Engineer: The target is the putative pterin-4-alpha-carbinolamine dehydratase from Pseudohongiella nitratireducens.
Target sequence: MSEEPAKSELLAAQSCQPCRRDSKPLNQKELPAWLEKLPDWLVTHHEGVPRLQREFPFEDFTQGVAFADQLAALADENDHHPELLISWGCVSVRWWTHSINGLHANDFIMAAKTDLLFAS
Starting nanobody: QVQLQESGGGLVQPGGSLRLSCAASGSIRRVYPMGWYRQAPGKQREQVATINLIGIPRYADSVKGRFTISRDNAKNTVYLQMNSLKPEDTAVYYCNARALTISGELENSWGQGTQVTVSS

In silico complex, binder last:
Amino acid sequence: MSEEPAKSELLAAQSCQPCRRDSKPLNQKELPAWLEKLPDWLVTHHEGVPRLQREFPFEDFTQGVAFADQLAALADENDHHPELLISWGCVSVRWWTHSINGLHANDFIMAAKTDLLFAS
Amino acid sequence: QVQLQESGGGLVQPGGSLRLSCAASGSIRRVYPMGWYRQAPGKQREQVATINLIGIPRYADSVKGRFTISRDNAKNTVYLQMNSLKPEDTAVYYCNARALTISGELENSWGQGTQVTVSS
């Protein structure tokens, strides 16, 4: 077992910071370095807004709901909340920052924390 | 610091059963995946079973159908029910957990190990 934590685990240990309304969203030049830490996440666009998104597979609907419940508690703890779509066998998770209409470091921190909930 | 305390090892005849337990304690904010690994003399440590925070297990091929992992999140405790034991299951069994401490550090913690011996 490696003693060094993965890049995603180091990111997951970080605390979210307050996002000021005048903060600029991460731009396309900055995204690759962040995404390198989160190989299972993609940037997608929904209604013109970039979102950090991952689909989590489950054996049934109840497992997905249990995952979403744990994620809700984590989101409340960090005062940063995702969009969730719960379907039979799958939960789609989208992180983005409403106040800047885009992606912030906090979204990547929360995505890493989300991965820990699912990690084996 | 997070401490893991294993129990339940011992000597058993082939075909027998044992139940291992491992409790995580210390300055814990959240325990993510927990699992069991084993190491026989002269061999590398190998994954036996893991279970994530929402209760989804993963097993090594060599133990599927014979071993069952479970967890009690209220007690931060993981269990391994080992049935139909074989001499090749003889090893020191180690508990592992990845946990976020109250101070904000993500620790990859190991127990001291418990001996399981399957011999006639």
The structures, and every gain, loss or neutral effect discussed here, are computational estimates, not measurements.

Engineer: Start with Ile54 to Pro in CDR2, counting straight along the chain. Any predicted binding penalty?

Analyst: None; it's a bonus, and a large one. In the baseline, Ile54 lies against the target's Phe58, Phe67 and Gln70. Pro54 gives up Phe58, keeps the other two and adds Ala66 and Leu117, while the binder's Leu53 also reaches Leu117. A compact nonpolar residue plausibly suits this mostly greasy patch. Pro54 is carried forward.

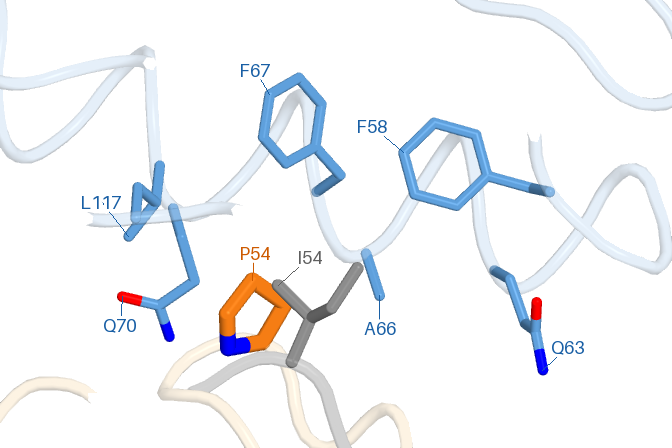
Ile54 to Pro, with the old side chain gray, the new one orange and target residues including Phe58, Ala66, Phe67, Gln70 and Leu117 blue. In every panel, a dashed line is a polar contact in that particular model; the description keeps to bonds found in a majority of the models.

Engineer: On that new baseline, take Pro54 to Val together with Leu106 to Tyr in CDR3. Is this double mutant predicted to strengthen or weaken binding?

Analyst: Predicted to weaken it, by a wide margin. Val54 still touches the target's Ala66 and Phe67 but loses Gln70 and Leu117. Tyr106 keeps the contacts Leu106 had, with Glu9 and Leu116. The visible loss is at 54, though the pair can't be separated here. The baseline stays.

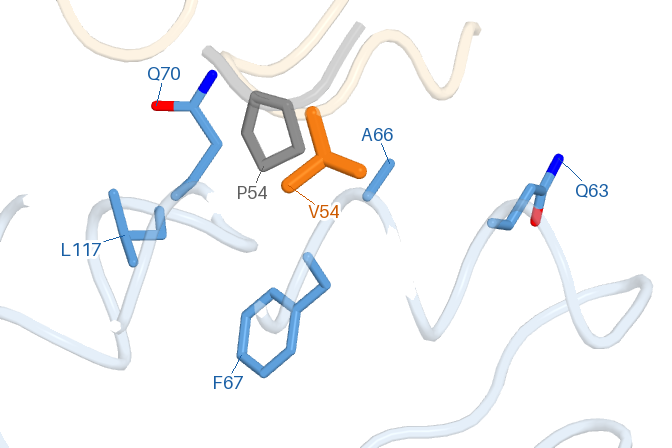
Pro54 to Val, shown with the target's Gln63, Ala66, Phe67, Gln70 and Leu117.

Engineer: Next, Tyr32 to Phe in CDR1, which removes only a hydroxyl. Would ordering it give me a better binder than I have now?

Analyst: No, an equivalent binder, according to the prediction. Tyr32 rests on the target's Leu116 and Leu117, and Phe32 does the same. The aromatic ring probably supplies what matters, since the hydroxyl has no listed partner on the target. With nothing gained, Tyr32 stays in the baseline.

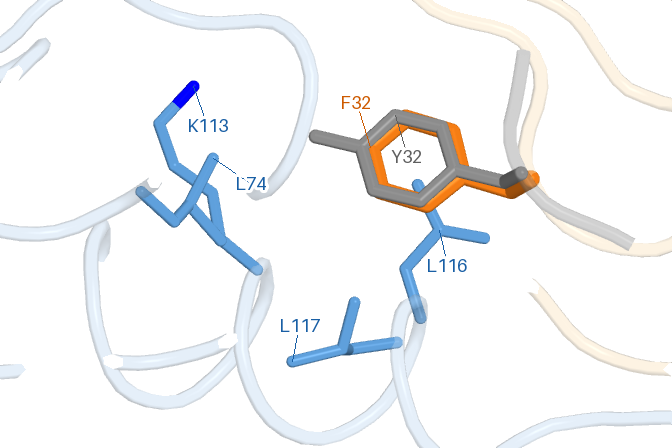
Tyr32 to Phe, shown with the target's Leu74, Lys113, Leu116 and Leu117.

Engineer: Now two CDR3 substitutions at once: Arg98 to Lys and Leu100 to Ile. Were the binder to carry both, how would it fare against the baseline?

Analyst: Likely better, by a clear but not dramatic margin. Arg98 forms a salt bridge with the target's Glu9 and a hydrogen bond to the backbone of Ser120. Lys98 keeps the salt bridge and loses the hydrogen bond. Leu100 has only marginal contact with Ala13, whereas Ile100 sits firmly against Ala13 and Leu116. Nearby, the binder's Leu106 trades Leu116 for Pro5, and Pro33 loses Ala119. The added nonpolar contact at 100 may outweigh those losses, but the two substitutions aren't tested apart. Both enter the baseline.

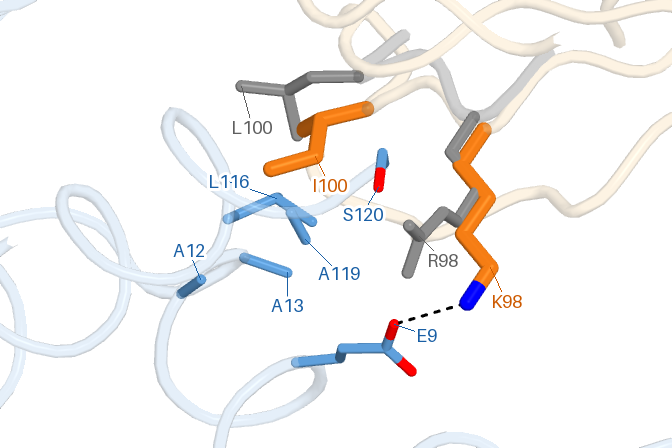
Arg98 to Lys and Leu100 to Ile, shown with target residues including Glu9, Ala13, Leu116 and Ser120.

Engineer: Try Tyr32 to Asn in CDR1 with Arg58 to Val in CDR2. Any predicted binding penalty from that mutant?

Analyst: Yes, a heavy one. Tyr32 covers the target's Leu116 and Leu117, and Arg58 contacts Ser120 and hydrogen-bonds to it. The model doesn't settle on a placement for this mutant, so there are no new contacts to compare. Asn is small and polar, a poor match for two leucines, and Val can't replace arginine's hydrogen bond. Either could contribute. The baseline is unchanged.

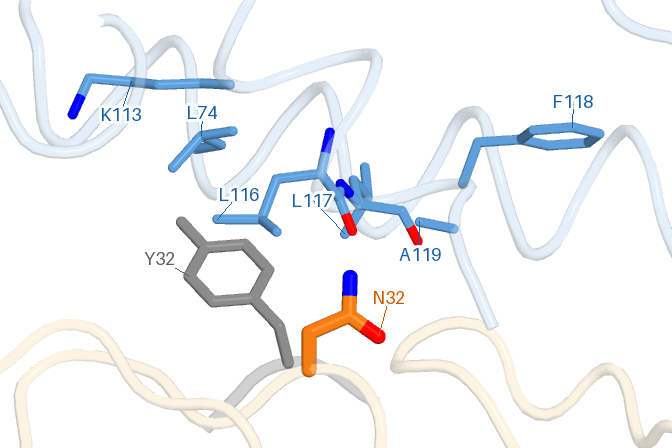
Tyr32 to Asn, laid onto the earlier design's pose, with target residues including Leu74, Lys113, Leu116 and Leu117.

Engineer: Pro54 to Val again, but alone, and on the baseline with Lys98 and Ile100. Is it predicted to strengthen or weaken binding?

Analyst: Predicted to weaken it, again by a lot. Val54 holds on to the target's Ala66 and Phe67 and loses Gln70 and Leu117, while the binder's Asn52 picks up a contact with Phe118. This isolates the position: valine alone is enough for a large predicted loss. Being nonpolar isn't sufficient here; the narrower set of contacts is the likely reason. Proline stays.

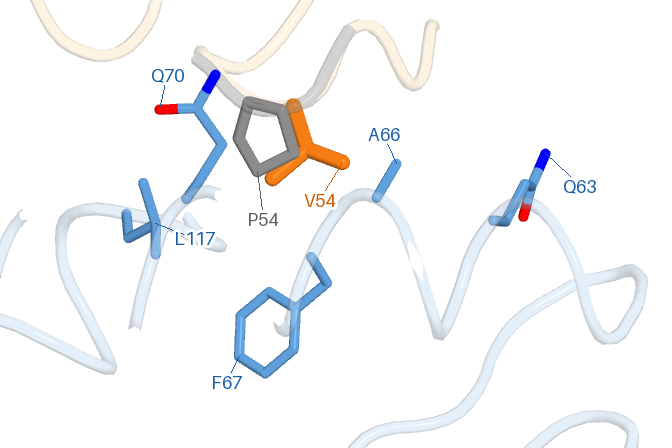
Pro54 to Val on the updated baseline, with the target's Gln63, Ala66, Phe67, Gln70 and Leu117.

Engineer: What about Pro33 to Leu in CDR1? Would it give me a better binder than I have now?

Analyst: No, a much worse binder, as modelled. Pro33 touches the target's Ser120; Leu33 touches Ser120 and Ala119. Asn52 even gains hydrogen bonds to the backbone of Leu117 and Ala119, and Leu106 reaches Leu10. Against that, Arg30 loses Leu74, Tyr32 loses Leu117 and Thr50 loses Ser120. The bulkier leucine may disturb its neighbors, so its own extra contact doesn't pay. Pro33 remains.

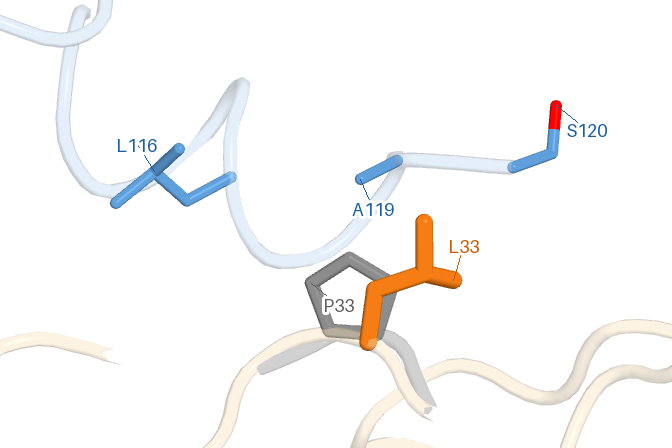
Pro33 to Leu, shown with the target's Leu116, Ala119 and Ser120.

Engineer: Back in CDR3, Ile100 to Tyr. How would a binder carrying it fare relative to the baseline?

Analyst: Likely far worse. Ile100 packs against the target's Ala13 and Leu116. Tyr100 stays on Ala13, gaining a hydrogen bond to its backbone, but loses Leu116. Leu106 recovers Leu116 and lets go of Pro5. Tyrosine is larger and more polar than isoleucine, which may suit this small nonpolar site poorly. Ile100 is kept.

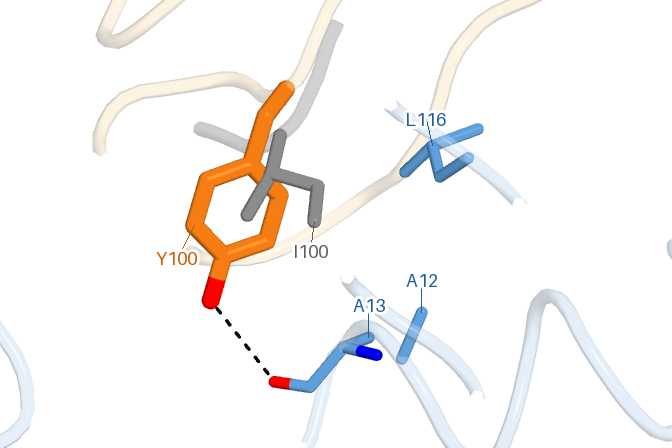
Ile100 to Tyr, shown with the target's Ala12, Ala13 and Leu116.

Engineer: Two CDR2 substitutions together: Thr50 to Arg and Pro54 to Leu. Any predicted penalty?

Analyst: Yes, a large one. Arg50 keeps Thr50's contact with the target's Ser120. Leu54 actually touches more than Pro54 did: it retains Phe67, Gln70 and Leu117, adds Phe58 and Phe118, and gives up Ala66. Elsewhere, Arg30 loses Leu74 and Leu53 loses Gln70. Those losses look too modest to explain the result, and the blame can't be divided between the two. The baseline holds.

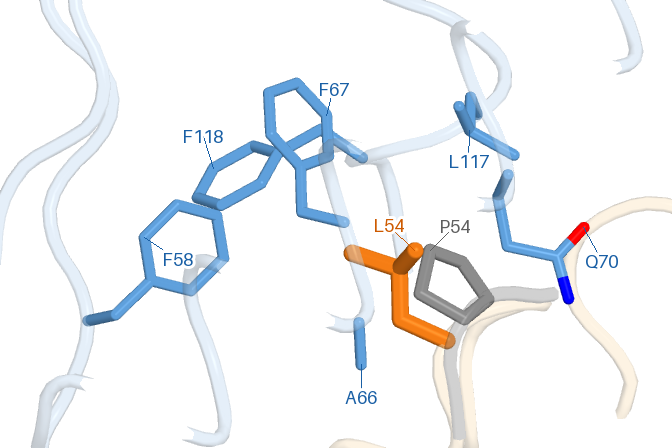
Pro54 to Leu, shown with target residues including Phe58, Ala66, Phe67, Gln70 and Phe118.

Engineer: Leu106 to Phe in CDR3, then. Is that mutant predicted to strengthen or weaken binding?

Analyst: Predicted to strengthen it, by a clear margin. Leu106 contacts the target's Pro5 and Glu9. Phe106 keeps both and adds Leu116, and Pro33 regains Ala119. A larger aromatic side chain can plausibly cover more of this surface. Phe106 joins the baseline.

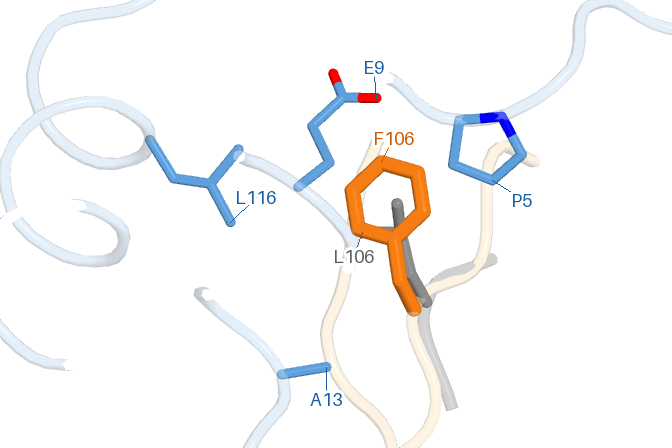
Leu106 to Phe, shown with the target's Pro5, Glu9, Ala13 and Leu116.

Engineer: With Phe106 in place, consider Arg29 to Tyr in CDR1 plus Phe106 to Tyr. Would that be a better binder than I have now?

Analyst: No, a worse binder by prediction, though not drastically. Arg29 is only marginally near the target's Glu77; Tyr29 contacts it and forms a hydrogen bond. Tyr106 keeps Pro5 and Glu9, adds a hydrogen bond to Glu9, and loses Leu116. Arg30 also loses Leu74, and Leu53 loses Gln70. The new polar contacts apparently don't make up for the lost nonpolar ones, but the substitutions aren't separated. Neither is adopted.

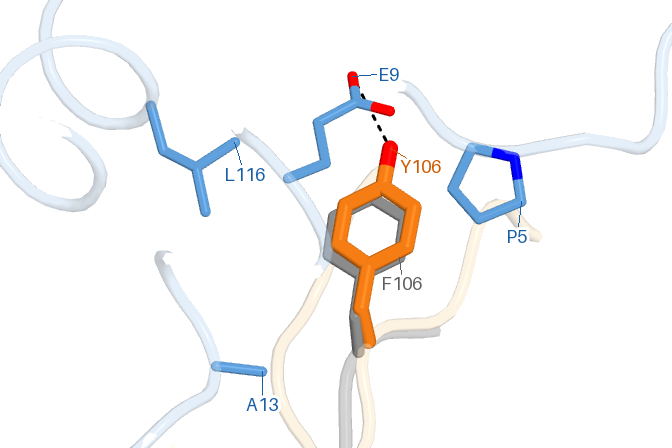
Phe106 to Tyr, shown with the target's Pro5, Glu9, Ala13 and Leu116.

Engineer: Arg30 to Asn in CDR1. How would it fare against the baseline?

Analyst: Likely worse, by a clear margin. Arg30 forms a salt bridge with the target's Glu77 and lies against Leu74. Asn30 is shorter and uncharged, so the salt bridge goes and only slight contact with Glu77 remains. Leu53 also loses Gln70. Losing the charge pairing is the likeliest reason. Arg30 stays.

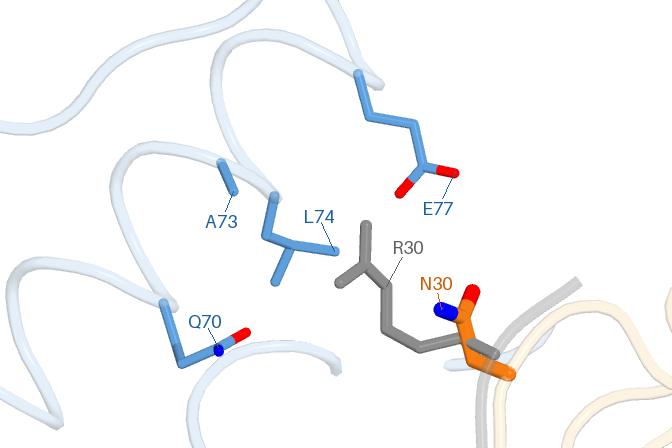
Arg30 to Asn, shown with the target's Gln70, Ala73, Leu74 and Glu77.

Engineer: In CDR2, Leu53 to Ser with Ile56 to Lys. Any predicted penalty from the pair?

Analyst: Yes, a severe one. Leu53 touches the target's Gln70 and Leu117, and Ser53 keeps only Leu117. Ile56 packs on Phe58 and Gln63, while Lys56 has just a marginal approach to Pro57. Pro54 loses Leu117 too. Swapping two greasy side chains for polar ones probably strips away nonpolar contact, though the shares are unknown. The baseline stands.

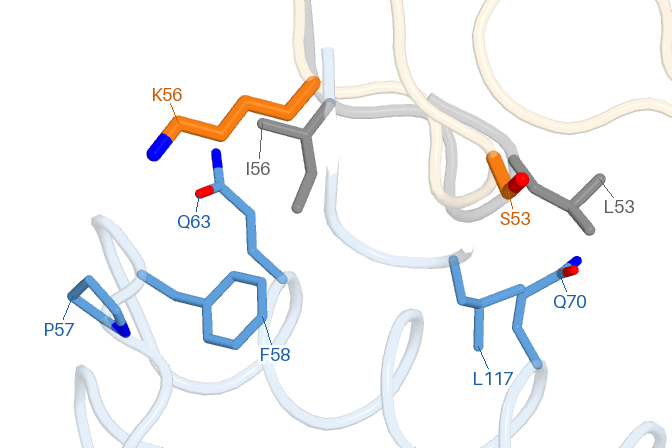
Leu53 to Ser and Ile56 to Lys, shown with the target's Pro57, Phe58, Gln63, Gln70 and Leu117.

Engineer: Two CDR1 substitutions, Arg30 to Met and Tyr32 to Leu. Is binding predicted to strengthen or weaken?

Analyst: Predicted to weaken strongly. The model gives no dependable placement for either new side chain, so only the old contacts can guide us: Arg30 with the target's Leu74 and Glu77, Tyr32 with Leu116 and Leu117. Methionine can't form the salt bridge with Glu77, and leucine has no aromatic ring. Which matters more is unresolved. Both original residues stay.

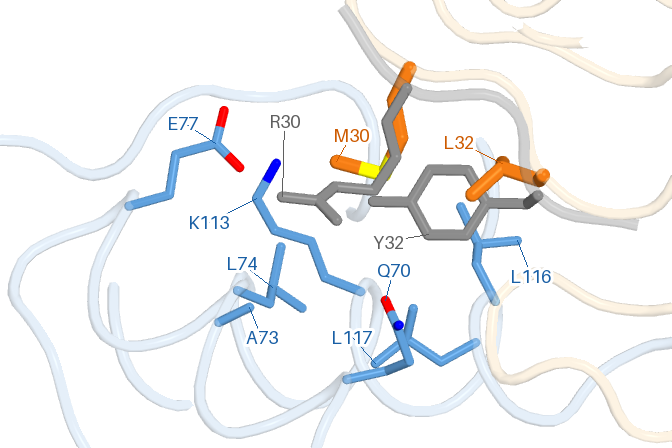
Arg30 to Met and Tyr32 to Leu, shown with target residues including Leu74, Glu77, Leu116 and Leu117.

Engineer: Ile56 to Gln, by itself. A better binder than I have now?

Analyst: No, a far worse binder in the prediction. Ile56 sits on the target's Phe58 and Gln63, and the model finds no reliable position for Gln56. Glutamine's polar side chain is likely a poor partner for Phe58. Unlike the earlier pair, this mutant isolates position 56 and shows it to be sensitive. Ile56 remains.

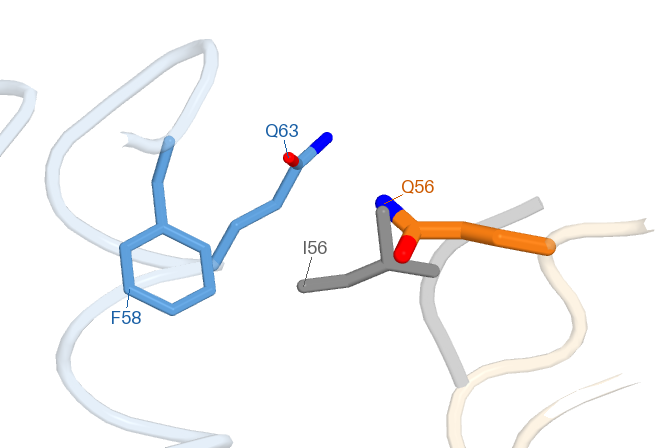
Ile56 to Gln, shown with the target's Phe58 and Gln63.

Engineer: Leu53 to Ile in CDR2 with Glu105 to Arg in CDR3. How would that fare relative to the baseline?

Analyst: Likely far worse. Leu53 contacts the target's Gln70 and Leu117, while Glu105 only grazes Ala13. Neither replacement is placed with confidence, so the contacts can't explain the drop. Arg105 reverses a charge and Ile53 changes a side chain's shape, but nothing here tells them apart. The baseline is unchanged.

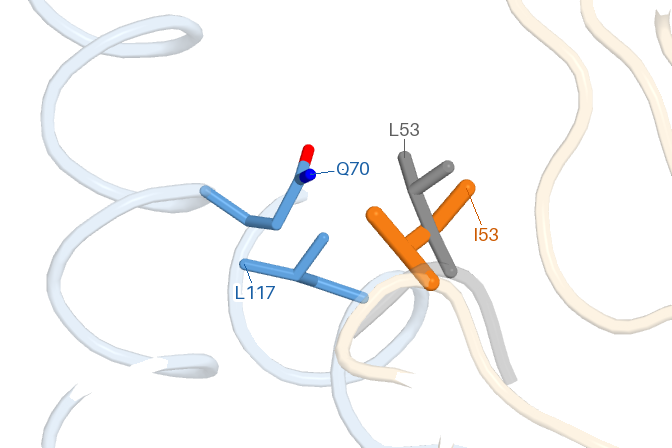
Leu53 to Ile, laid onto the earlier design's pose, with the target's Gln70 and Leu117.

Engineer: So where does the baseline end up?

Analyst: It carries Pro54, Lys98, Ile100 and Phe106, and is predicted to bind far better than the starting nanobody.
Final design: QVQLQESGGGLVQPGGSLRLSCAASGSIRRVYPMGWYRQAPGKQREQVATINLPGIPRYADSVKGRFTISRDNAKNTVYLQMNSLKPEDTAVYYCNAKAITISGEFENSWGQGTQVTVSS

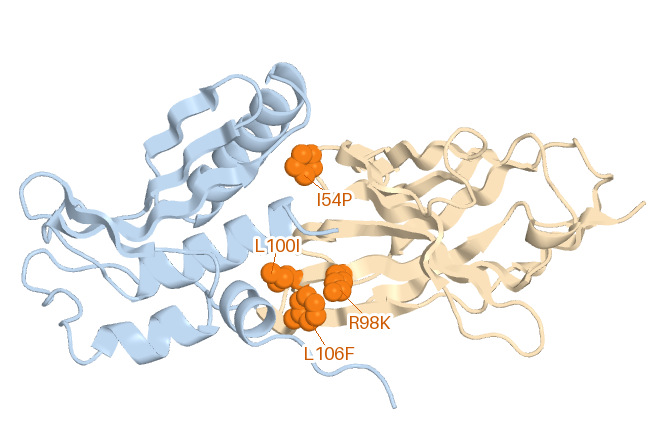
The whole final complex, with the target pale blue, the binder pale orange and the side chains that differ from the start as orange spheres.

Engineer: What does this target want from a binder?

Analyst: The predictions favor nonpolar side chains that fit closely, framed by a few charges. In CDR2, keep proline at 54, against Ala66, Phe67, Gln70 and Leu117; isoleucine and valine both fare much worse, and leucine fails alongside another change. Keep isoleucine at 56 against Phe58, and avoid polar replacements. Leucine at 53 is the safer choice, but it was only changed in pairs.

In CDR1, position 32 wants an aromatic ring over Leu116 and Leu117; Tyr and Phe look equivalent. Keep proline at 33, and arginine at 30 to pair with Glu77. In CDR3, isoleucine at 100 is favored over tyrosine, and phenylalanine at 106 over leucine. Tyrosine at 106 appears only in losing pairs, so the case against it is weaker. Lysine at 98 keeps the salt bridge with Glu9, but its own effect is untested. Arg58, which hydrogen-bonds to Ser120, is best left alone, with the same caution.

Above all, don't judge a substitution by its contact count: several mutants gain contacts or hydrogen bonds and are still predicted to bind worse.